The target is a putative quinol monooxygenase from Roseovarius sp., or possibly one domain of it.

Target sequence: MFERDLSWPLWGVQSLLVITVLFRIKLTQYGRFVREVHENARLSLEKEHECYRFDVSCAPERNEVFLYEIYADATAFDLHKNMSHYLEFSAVTKPWIEEKNVRRFYMRKDNKDG

Starting minibinder: QEPAWERSLRHYFRHLQIDLRAFMAANAGGLEEVLRRLFPDDDEDEDTTTRYPSDEEAIAILRRALQ

Backbone model:
Amino acid sequence: MFERDLSWPLWGVQSLLVITVLFRIKLTQYGRFVREVHENARLSLEKEHECYRFDVSCAPERNEVFLYEIYADATAFDLHKNMSHYLEFSAVTKPWIEEKNVRRFYMRKDNKDG
Amino acid sequence: QEPAWERSLRHYFRHLQIDLRAFMAANAGGLEEVLRRLFPDDDEDEDTTTRYPSDEEAIAILRRALQ
Repeated sequence: MFERDLSWPLWGVQSLLVITVLFRIKLTQYGRFVREVHENARLSLEKEHECYRFDVSCAPERNEVFLYEIYADATAFDLHKNMSHYLEFSAVTKPWIEEKNVRRFYMRKDNKDG
Repeated sequence: QEPAWERSLRHYFRHLQIDLRAFMAANAGGLEEVLRRLFPDDDEDEDTTTRYPSDEEAIAILRRALQ
């Protein structure tokens, strides 16, 4: 009986790229930020073929917004960062941010799809 | 079209009543350094935590640049 090898590659063509972002937003700008980030999420899913997921989660009691994003790979994420909707979002919202935490993860593709 | 950095600065200029024209005239040679202080580079290619200036800190940075 074979055990699964937990040392499988965490990057390369077999993995999707997951980006998480946690924002803490200046109190007076929270509502505006939430509207802008939802528009950016909508446009990312509409216009970027290789942006597979862009979930926006809000914790208004802490002035926080959490993003869960899935891209085909690092190239797809680089393209996202150069799209006009991302650049617009970034420029408009930068003065509203107190802190931004970014983490990268790799998600194994399901290889049962023939 | 308006440069992205000018749009970011407009928030401070409109909200905090800082004169954009006076700022640009005073900072033609130092604008990039002011922008770096106001909007720290966040490198989304790596795991990062980026802290941004408060409104009070941003005003202080801009006032020093206007001298």

All structures and binding effects here are model predictions, and experiments could show something different.

## Step 1: T48H and S54L

T48H with S54L gives a large predicted loss against the starting design. Binder T48 lies in the strand that pairs, backbone to backbone, with the target's strand at V102, while loop residue S54 only grazes target K26. The model cannot place the variant reliably, so either bulkier side chain could be responsible.

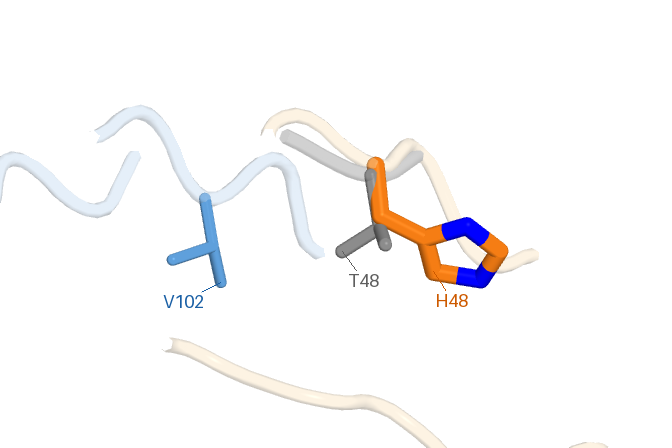
T48H beside target V102, with the old side chain in gray, the new one in orange and target residues in blue. Throughout, dashed lines are the polar contacts of just the one model drawn; the text counts only contacts that most of the models share.

## Step 2: Y12V and T49R

Y12V plus T49R is predicted to be neutral, so the starting design remains the current lead. In the binder's first helix, V12 rests against target P95 just as the tyrosine did. On the strand, R49 trades threonine's hydrogen bond to target N101 for a salt bridge with target E99. Other contacts shift, including loss of the hydrogen bond from binder S8 to target A91, and the gains and losses may simply cancel.

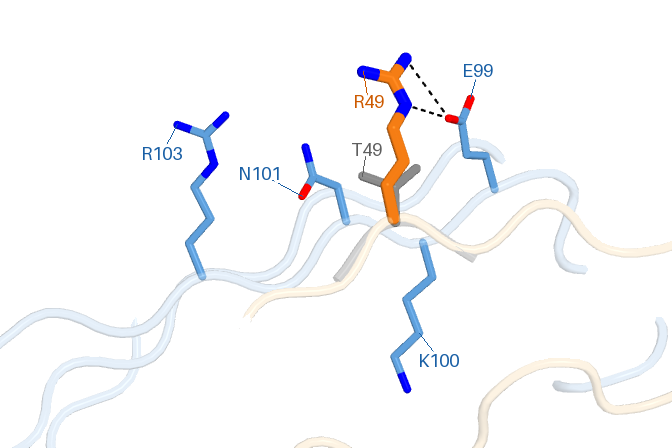
T49R with target E99, K100, N101 and R103.

## Step 3: H11M, D42Y and T49Y

With H11M, D42Y and T49Y, the binder is much less likely to bind, by the model. The substitutions remove side chains that hydrogen-bond to target W96, form a salt bridge with target K100 and hydrogen-bond to target N101, respectively. No dependable complex emerges to show which matters most.

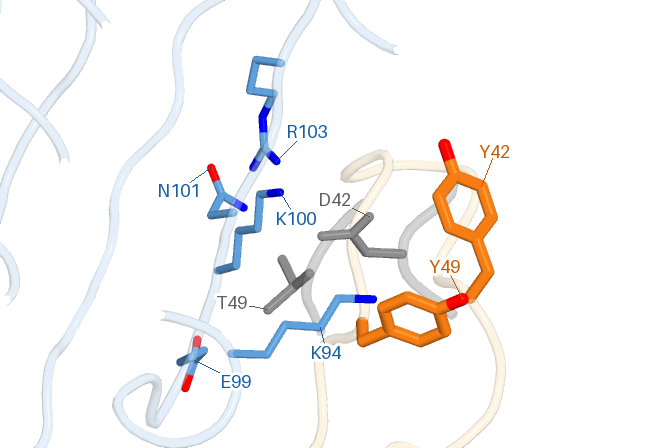
T49Y and D42Y laid onto the earlier pose, near target K94, E99, K100, N101 and R103.

## Step 4: A4M, Y12E and T50N

A4M, Y12E and T50N together are expected to hurt badly. Binder A4 is only a marginal contact, but Y12 lies against target P95 and T50 pairs with the backbone of target K100. The variant's placement is uncertain. Glutamate may be a poor partner for the proline ring, and asparagine favors strands less than threonine does.

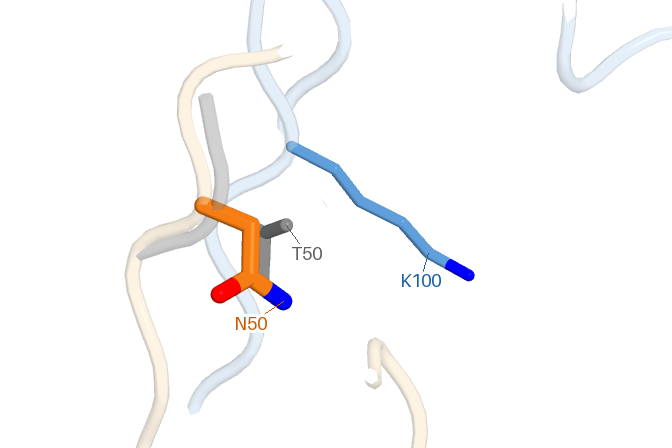
T50N next to target K100.

## Step 5: S8E and H11Y

S8E with H11Y is predicted to be beneficial, and this becomes the current lead. Both sit in the binder's first helix. Where S8 hydrogen-bonded to the backbone of target A91, the longer E8 lies along target A91 and K94 and forms a salt bridge with the lysine. Y11 gives up histidine's hydrogen bond to target W96, but still touches P95 and W96 and also reaches Q29. The charge pair and the broader ring contact are both plausible contributors.

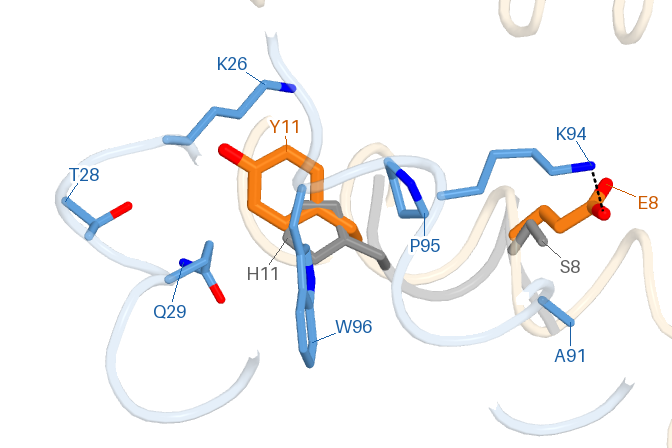
H11Y and S8E among target K26, Q29, A91, K94, P95 and W96.

## Step 6: A4G, E44D and D55N

Predicted affinity is far lower with A4G, E44D and D55N. In the binder's loop, E44 touches target F77 and forms a salt bridge with target K100, whereas the shorter D44 only hydrogen-bonds to the backbone-level contact site at target R104. N55, in the last helix, reduces a salt bridge with target K26 to a hydrogen bond. Binder Y11 also loses its contacts with target Q29, P95 and W96, perhaps because glycine loosens the first helix.

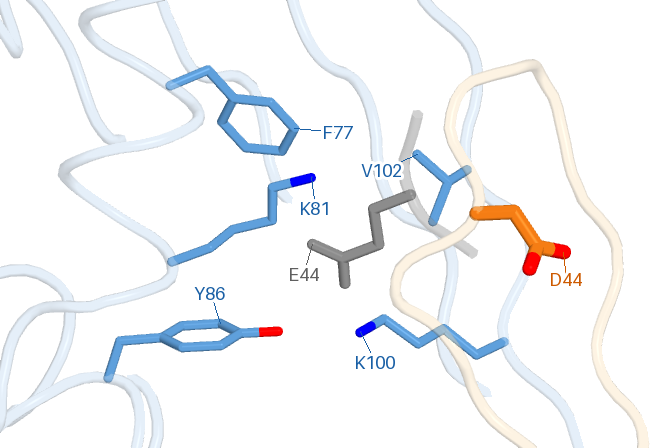
E44D with target F77, K81, Y86, K100 and V102.

## Step 7: A4E and E8F

A4E and E8F bring a large predicted loss. Binder position 4 skims target A91 with either side chain. F8 still leans on target K94, but lacks glutamate's salt bridge and its contact with A91. The missing charge pair is the likelier explanation, though the added acid at position 4 could contribute.

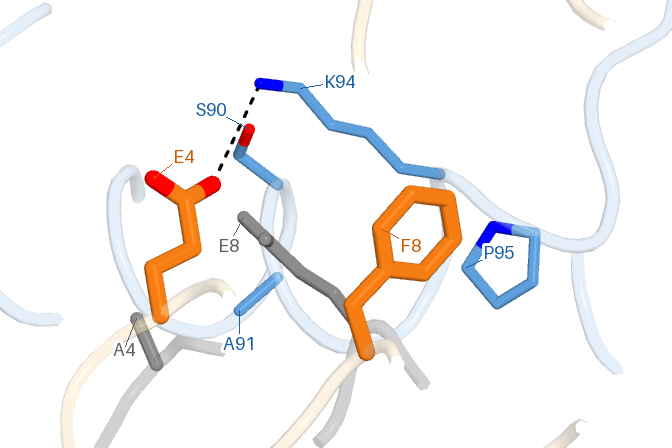
E8F and A4E near target S90, A91, K94 and P95.

## Step 8: F39N, D42E and T48W

The combination of F39N, D42E and T48W is predicted to be strongly deleterious. In the current lead, loop residue F39 covers target K94 and P95, D42 pairs with target K100, and T48 makes backbone hydrogen bonds along target N101 to R103. The model finds no convincing arrangement for the variant. D42E keeps its charge, so suspicion falls more on the lost phenyl ring and the bulky tryptophan.

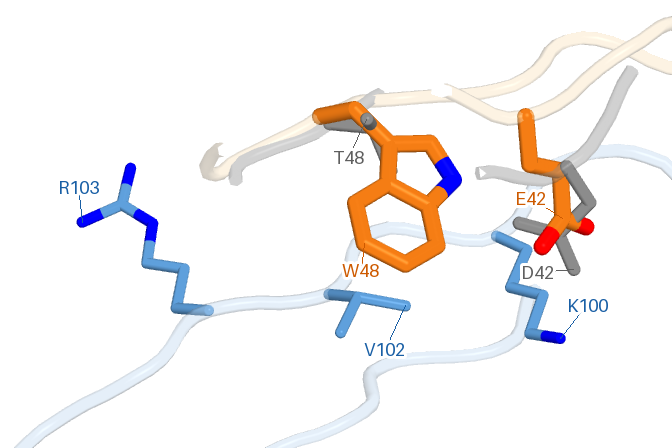
T48W and D42E beside target K100, V102 and R103.

## Step 9: Y12F, Y52W and D55H

Y12F, Y52W and D55H make binding far less likely, by the model. In the current lead, binder Y12 hydrogen-bonds to target K26 and D55 forms a salt bridge with it, so this lysine loses both polar partners at once. Binder Y52 ends the paired strand against target I97 and E98, where tryptophan may not fit. Without a reliable complex, these remain guesses.

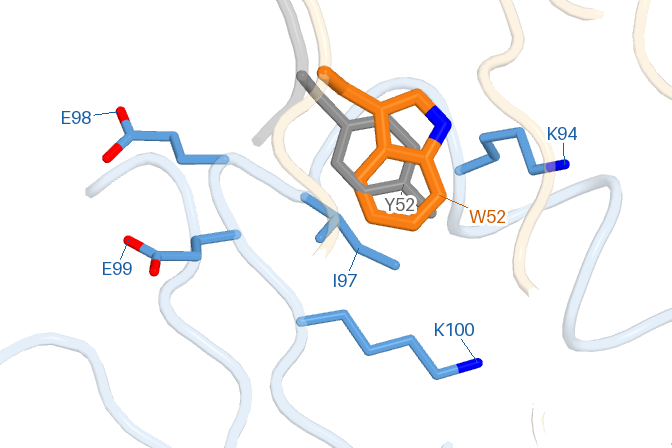
Y52W with target K94, I97, E98, E99 and K100.

## Step 10: E44D and D47S

Predicted affinity is lower with E44D and D47S. Binder D44 keeps its contact with target F77 this time and makes a backbone hydrogen bond to R104, but again lacks the salt bridge to K100. D47 lies against target R103 and hydrogen-bonds to the backbone of R104, while S47 only brushes that stretch. Both replacements may be too short to do the original jobs.

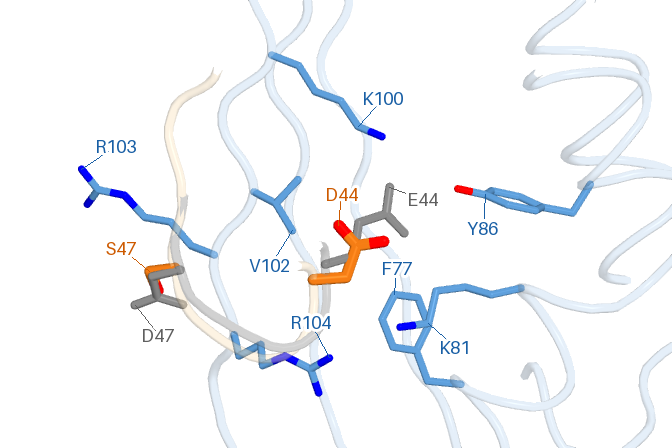
E44D and D47S with target F77, K81, Y86, K100, V102, R103 and R104.

## Step 11: E6M, Y11H and R37E

E6M, Y11H and R37E yield a predicted gain, and all three are carried forward. Binder positions 6 and 37, both helical, have no lasting target contact before or after. The restored H11 now sits against target A91 and V92, while binder H15 takes over the Q29, P95 and W96 patch that Y11 occupied.

The helix thus engages more of the target's helix, which may outweigh the lost contacts of binder Y12 with target K26 and binder F39 with target P95. Indirect effects from positions 6 and 37 are also possible.

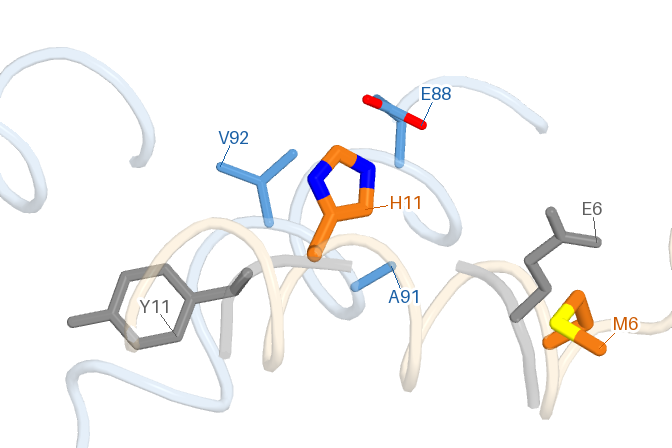
Y11H and E6M, with the old binder laid onto the new pose, near target E88, A91 and V92.

## Step 12: F39N and D47P

F39N with D47P is expected to hurt severely, and the model cannot settle on a complex. Asparagine removes the binder's aromatic contact with target K94. Proline removes the acid beside target R103 and constrains the backbone just before the binder's strand. Either could account for the result.

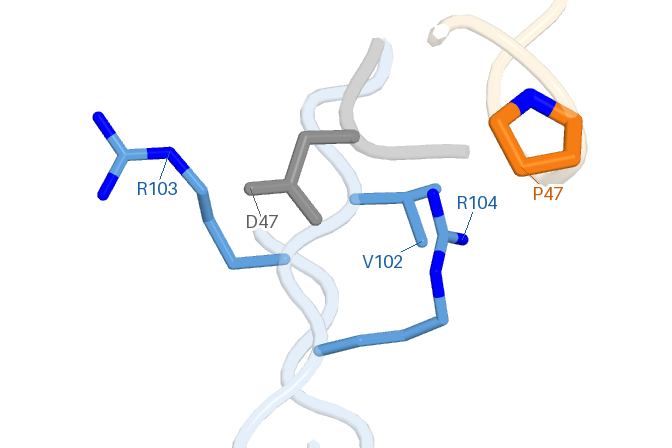
D47P laid onto the earlier pose, beside target V102, R103 and R104.

## Step 13: E44Q and E46R

Predicted affinity is higher with E44Q and E46R, making this the current lead. Binder Q44 keeps glutamate's contact with target F77 and its hydrogen bonds to Y86 and R104. It replaces the K100 salt bridge with a hydrogen bond and adds a contact with target V102. A neutral amide of the same length may suit this partly hydrophobic site better.

Binder position 46 stays at the fringe of target V102 and R104, but R46 could ease repulsion within the very acidic loop. A salt bridge between binder R7 and target E88 also returns.

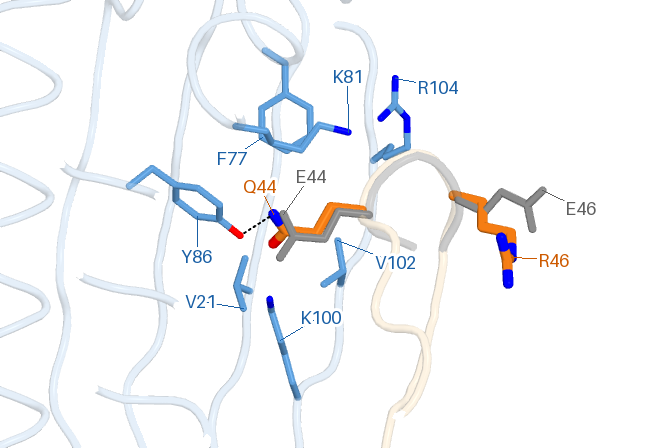
E44Q and E46R with target V21, F77, K81, Y86, K100, V102 and R104.

## Step 14: D47F, P53K and D55Q

A large predicted loss follows from D47F, P53K and D55Q. The binder gives up its acids beside target R103 and K26, and K53 puts a positive charge where the proline's backbone hydrogen-bonds to K26. The electrostatics look unfavorable, though the modelled complex is too uncertain to confirm that.

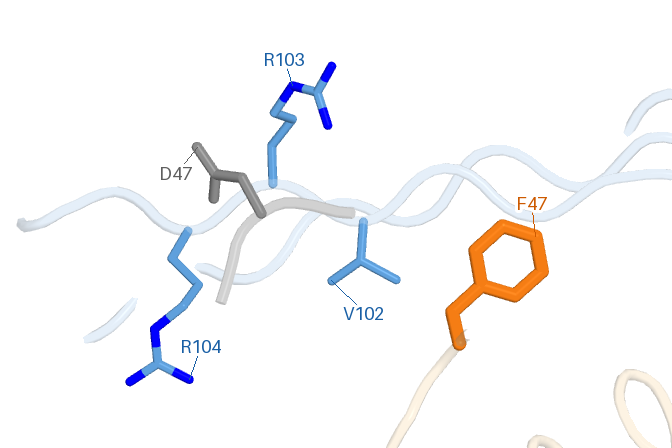
D47F laid onto the earlier pose, near target V102, R103 and R104.

## Step 15: E8H and Q44R

E8H and Q44R are predicted to be highly deleterious. Binder H8 touches target A91 and K94 but makes no salt bridge. R44 abandons glutamine's interactions with target F77, Y86, K100 and V102 and only skirts K81 and R104, plausibly because a long cation fits poorly between lysines. Binder D43 picks up Y86 and K100, apparently without making up the difference.

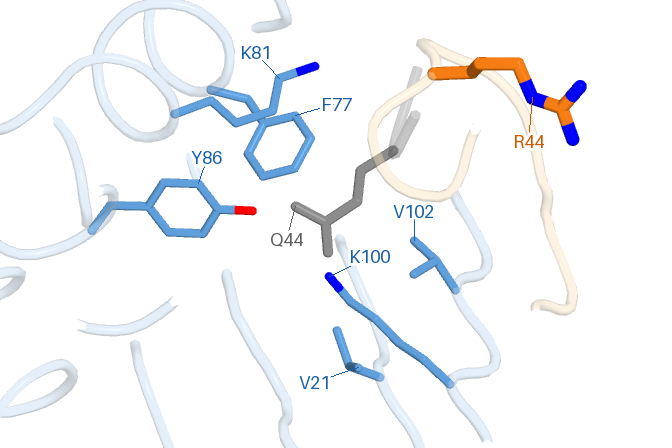
Q44R with target V21, F77, K81, Y86, K100 and V102.

## Step 16: D42N, D43S and R51K

With D42N, D43S and R51K, predicted affinity is much lower. Binder N42 loses the salt bridge to target K100, and Q44 loses its hydrogen bond to the same lysine. Position 43 has no persistent contact either way, while K51 on the binder's strand moves into closer contact with target E99. Stripping K100 of its partners seems the likeliest cause.

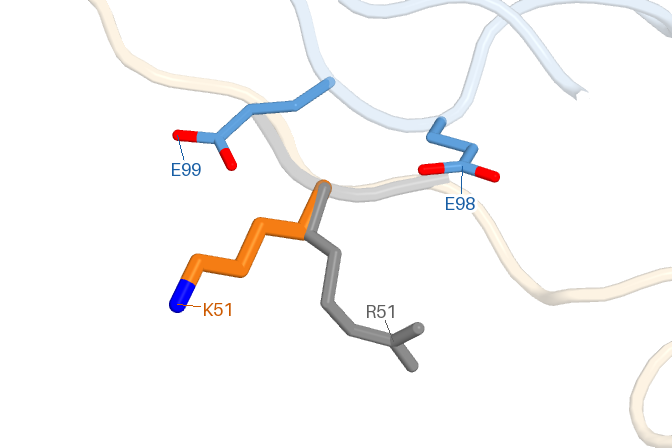
R51K beside target E98 and E99.

## Step 17: R7E and R51Q

R7E plus R51Q is expected to hurt. In the first helix, binder R7 forms a salt bridge with target E88 and rests on A91, whereas E7 hardly reaches A91 and carries the same charge as E88. Binder Q51 gains a hydrogen bond to target E99, but Q44 loses its bond to K100. The charge reversal probably outweighs the new strand contact.

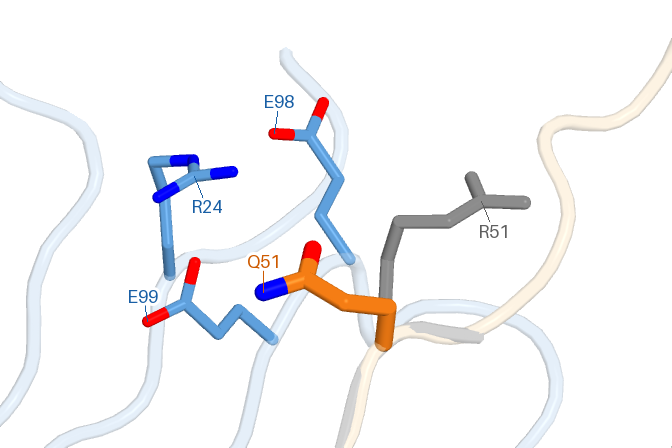
R51Q with target R24, E98 and E99.

## Step 18: E8F and D47N

The variant with E8F and D47N is far less likely to bind, by the model. Binder F8 touches target A91 and K94 without a salt bridge. N47 preserves aspartate's contacts with target R103 and R104, though not its charge, and binder Q44 again lets go of K100. As in step 7, nonpolar contact at position 8 appears to be a poor replacement for the acid.

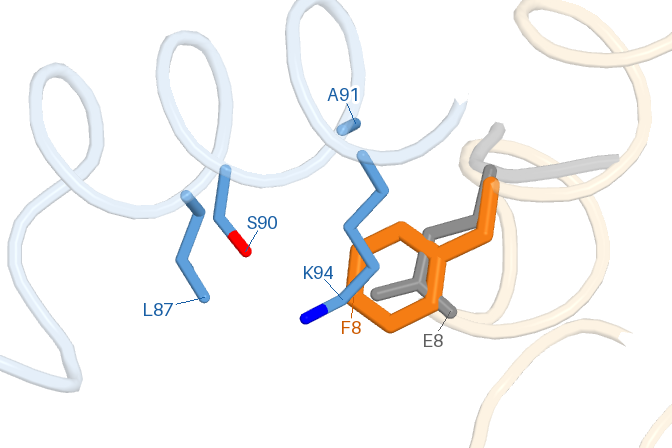
E8F near target L87, S90, A91 and K94.

## Step 19: E8R and D55A

E8R with D55A produces a large predicted loss, with no trustworthy placement of the binder. The pair removes the salt bridges to target K94 and K26, and R8 would bring like charge toward K94. Both substitutions could plausibly contribute.

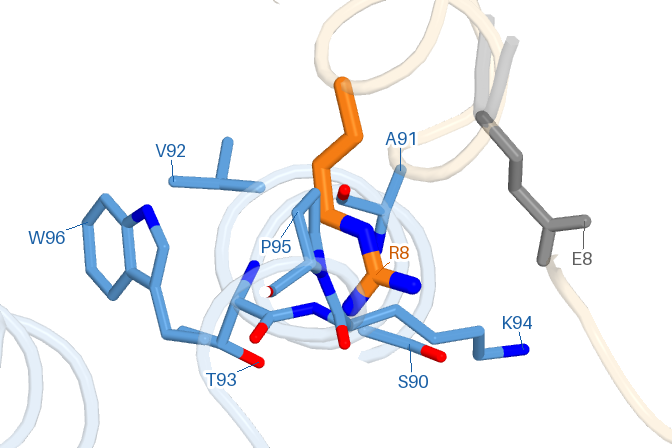
E8R laid onto the earlier pose, along target residues S90 to W96.

## The best design and what the target favors

The best design comes from step 13 and carries E6M, S8E, R37E, E44Q and E46R, with histidine back at position 11. Its predicted affinity is far higher than the starting design's, and its interface is modelled with confidence.

Final sequence: QEPAWMRELRHYFRHLQIDLRAFMAANAGGLEEVLRELFPDDDQDRDTTTRYPSDEEAIAILRRALQ

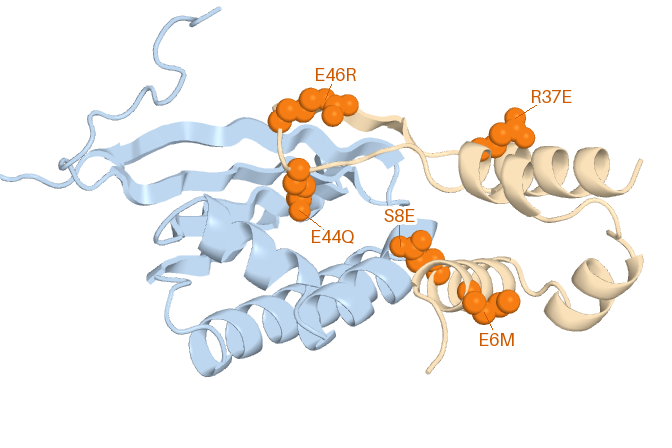
The final complex, with the target in pale blue, the binder in pale orange and side chains that differ from the start as orange spheres.

Substitutions were always tested in groups, so preferences at single positions are inferences. The predictions favor a binder strand at positions 48 to 52 that pairs with target E98 to V102, with threonine at 48 and 50 and tyrosine at 52. Position 49 appears to tolerate arginine.

Around that strand, they favor matched charges: binder E8 with target K94, D42 with K100, D45 with K81, D55 with K26, and R7 with E88. Aspartate is also preferred at binder position 47, beside target R103. Position 44 does best with glutamine, which is long enough to touch target F77 and V102 while hydrogen-bonding to Y86 and K100.

The target's A91, V92, P95 and W96 surface is covered by the rings of binder H11, Y12 and H15, although valine appears tolerable at 12. Binder F39 lies against target K94.

The predictions argue against removing or reversing the paired charges, using aspartate or arginine at binder position 44, replacing F39 with asparagine, and placing bulky rings at 48.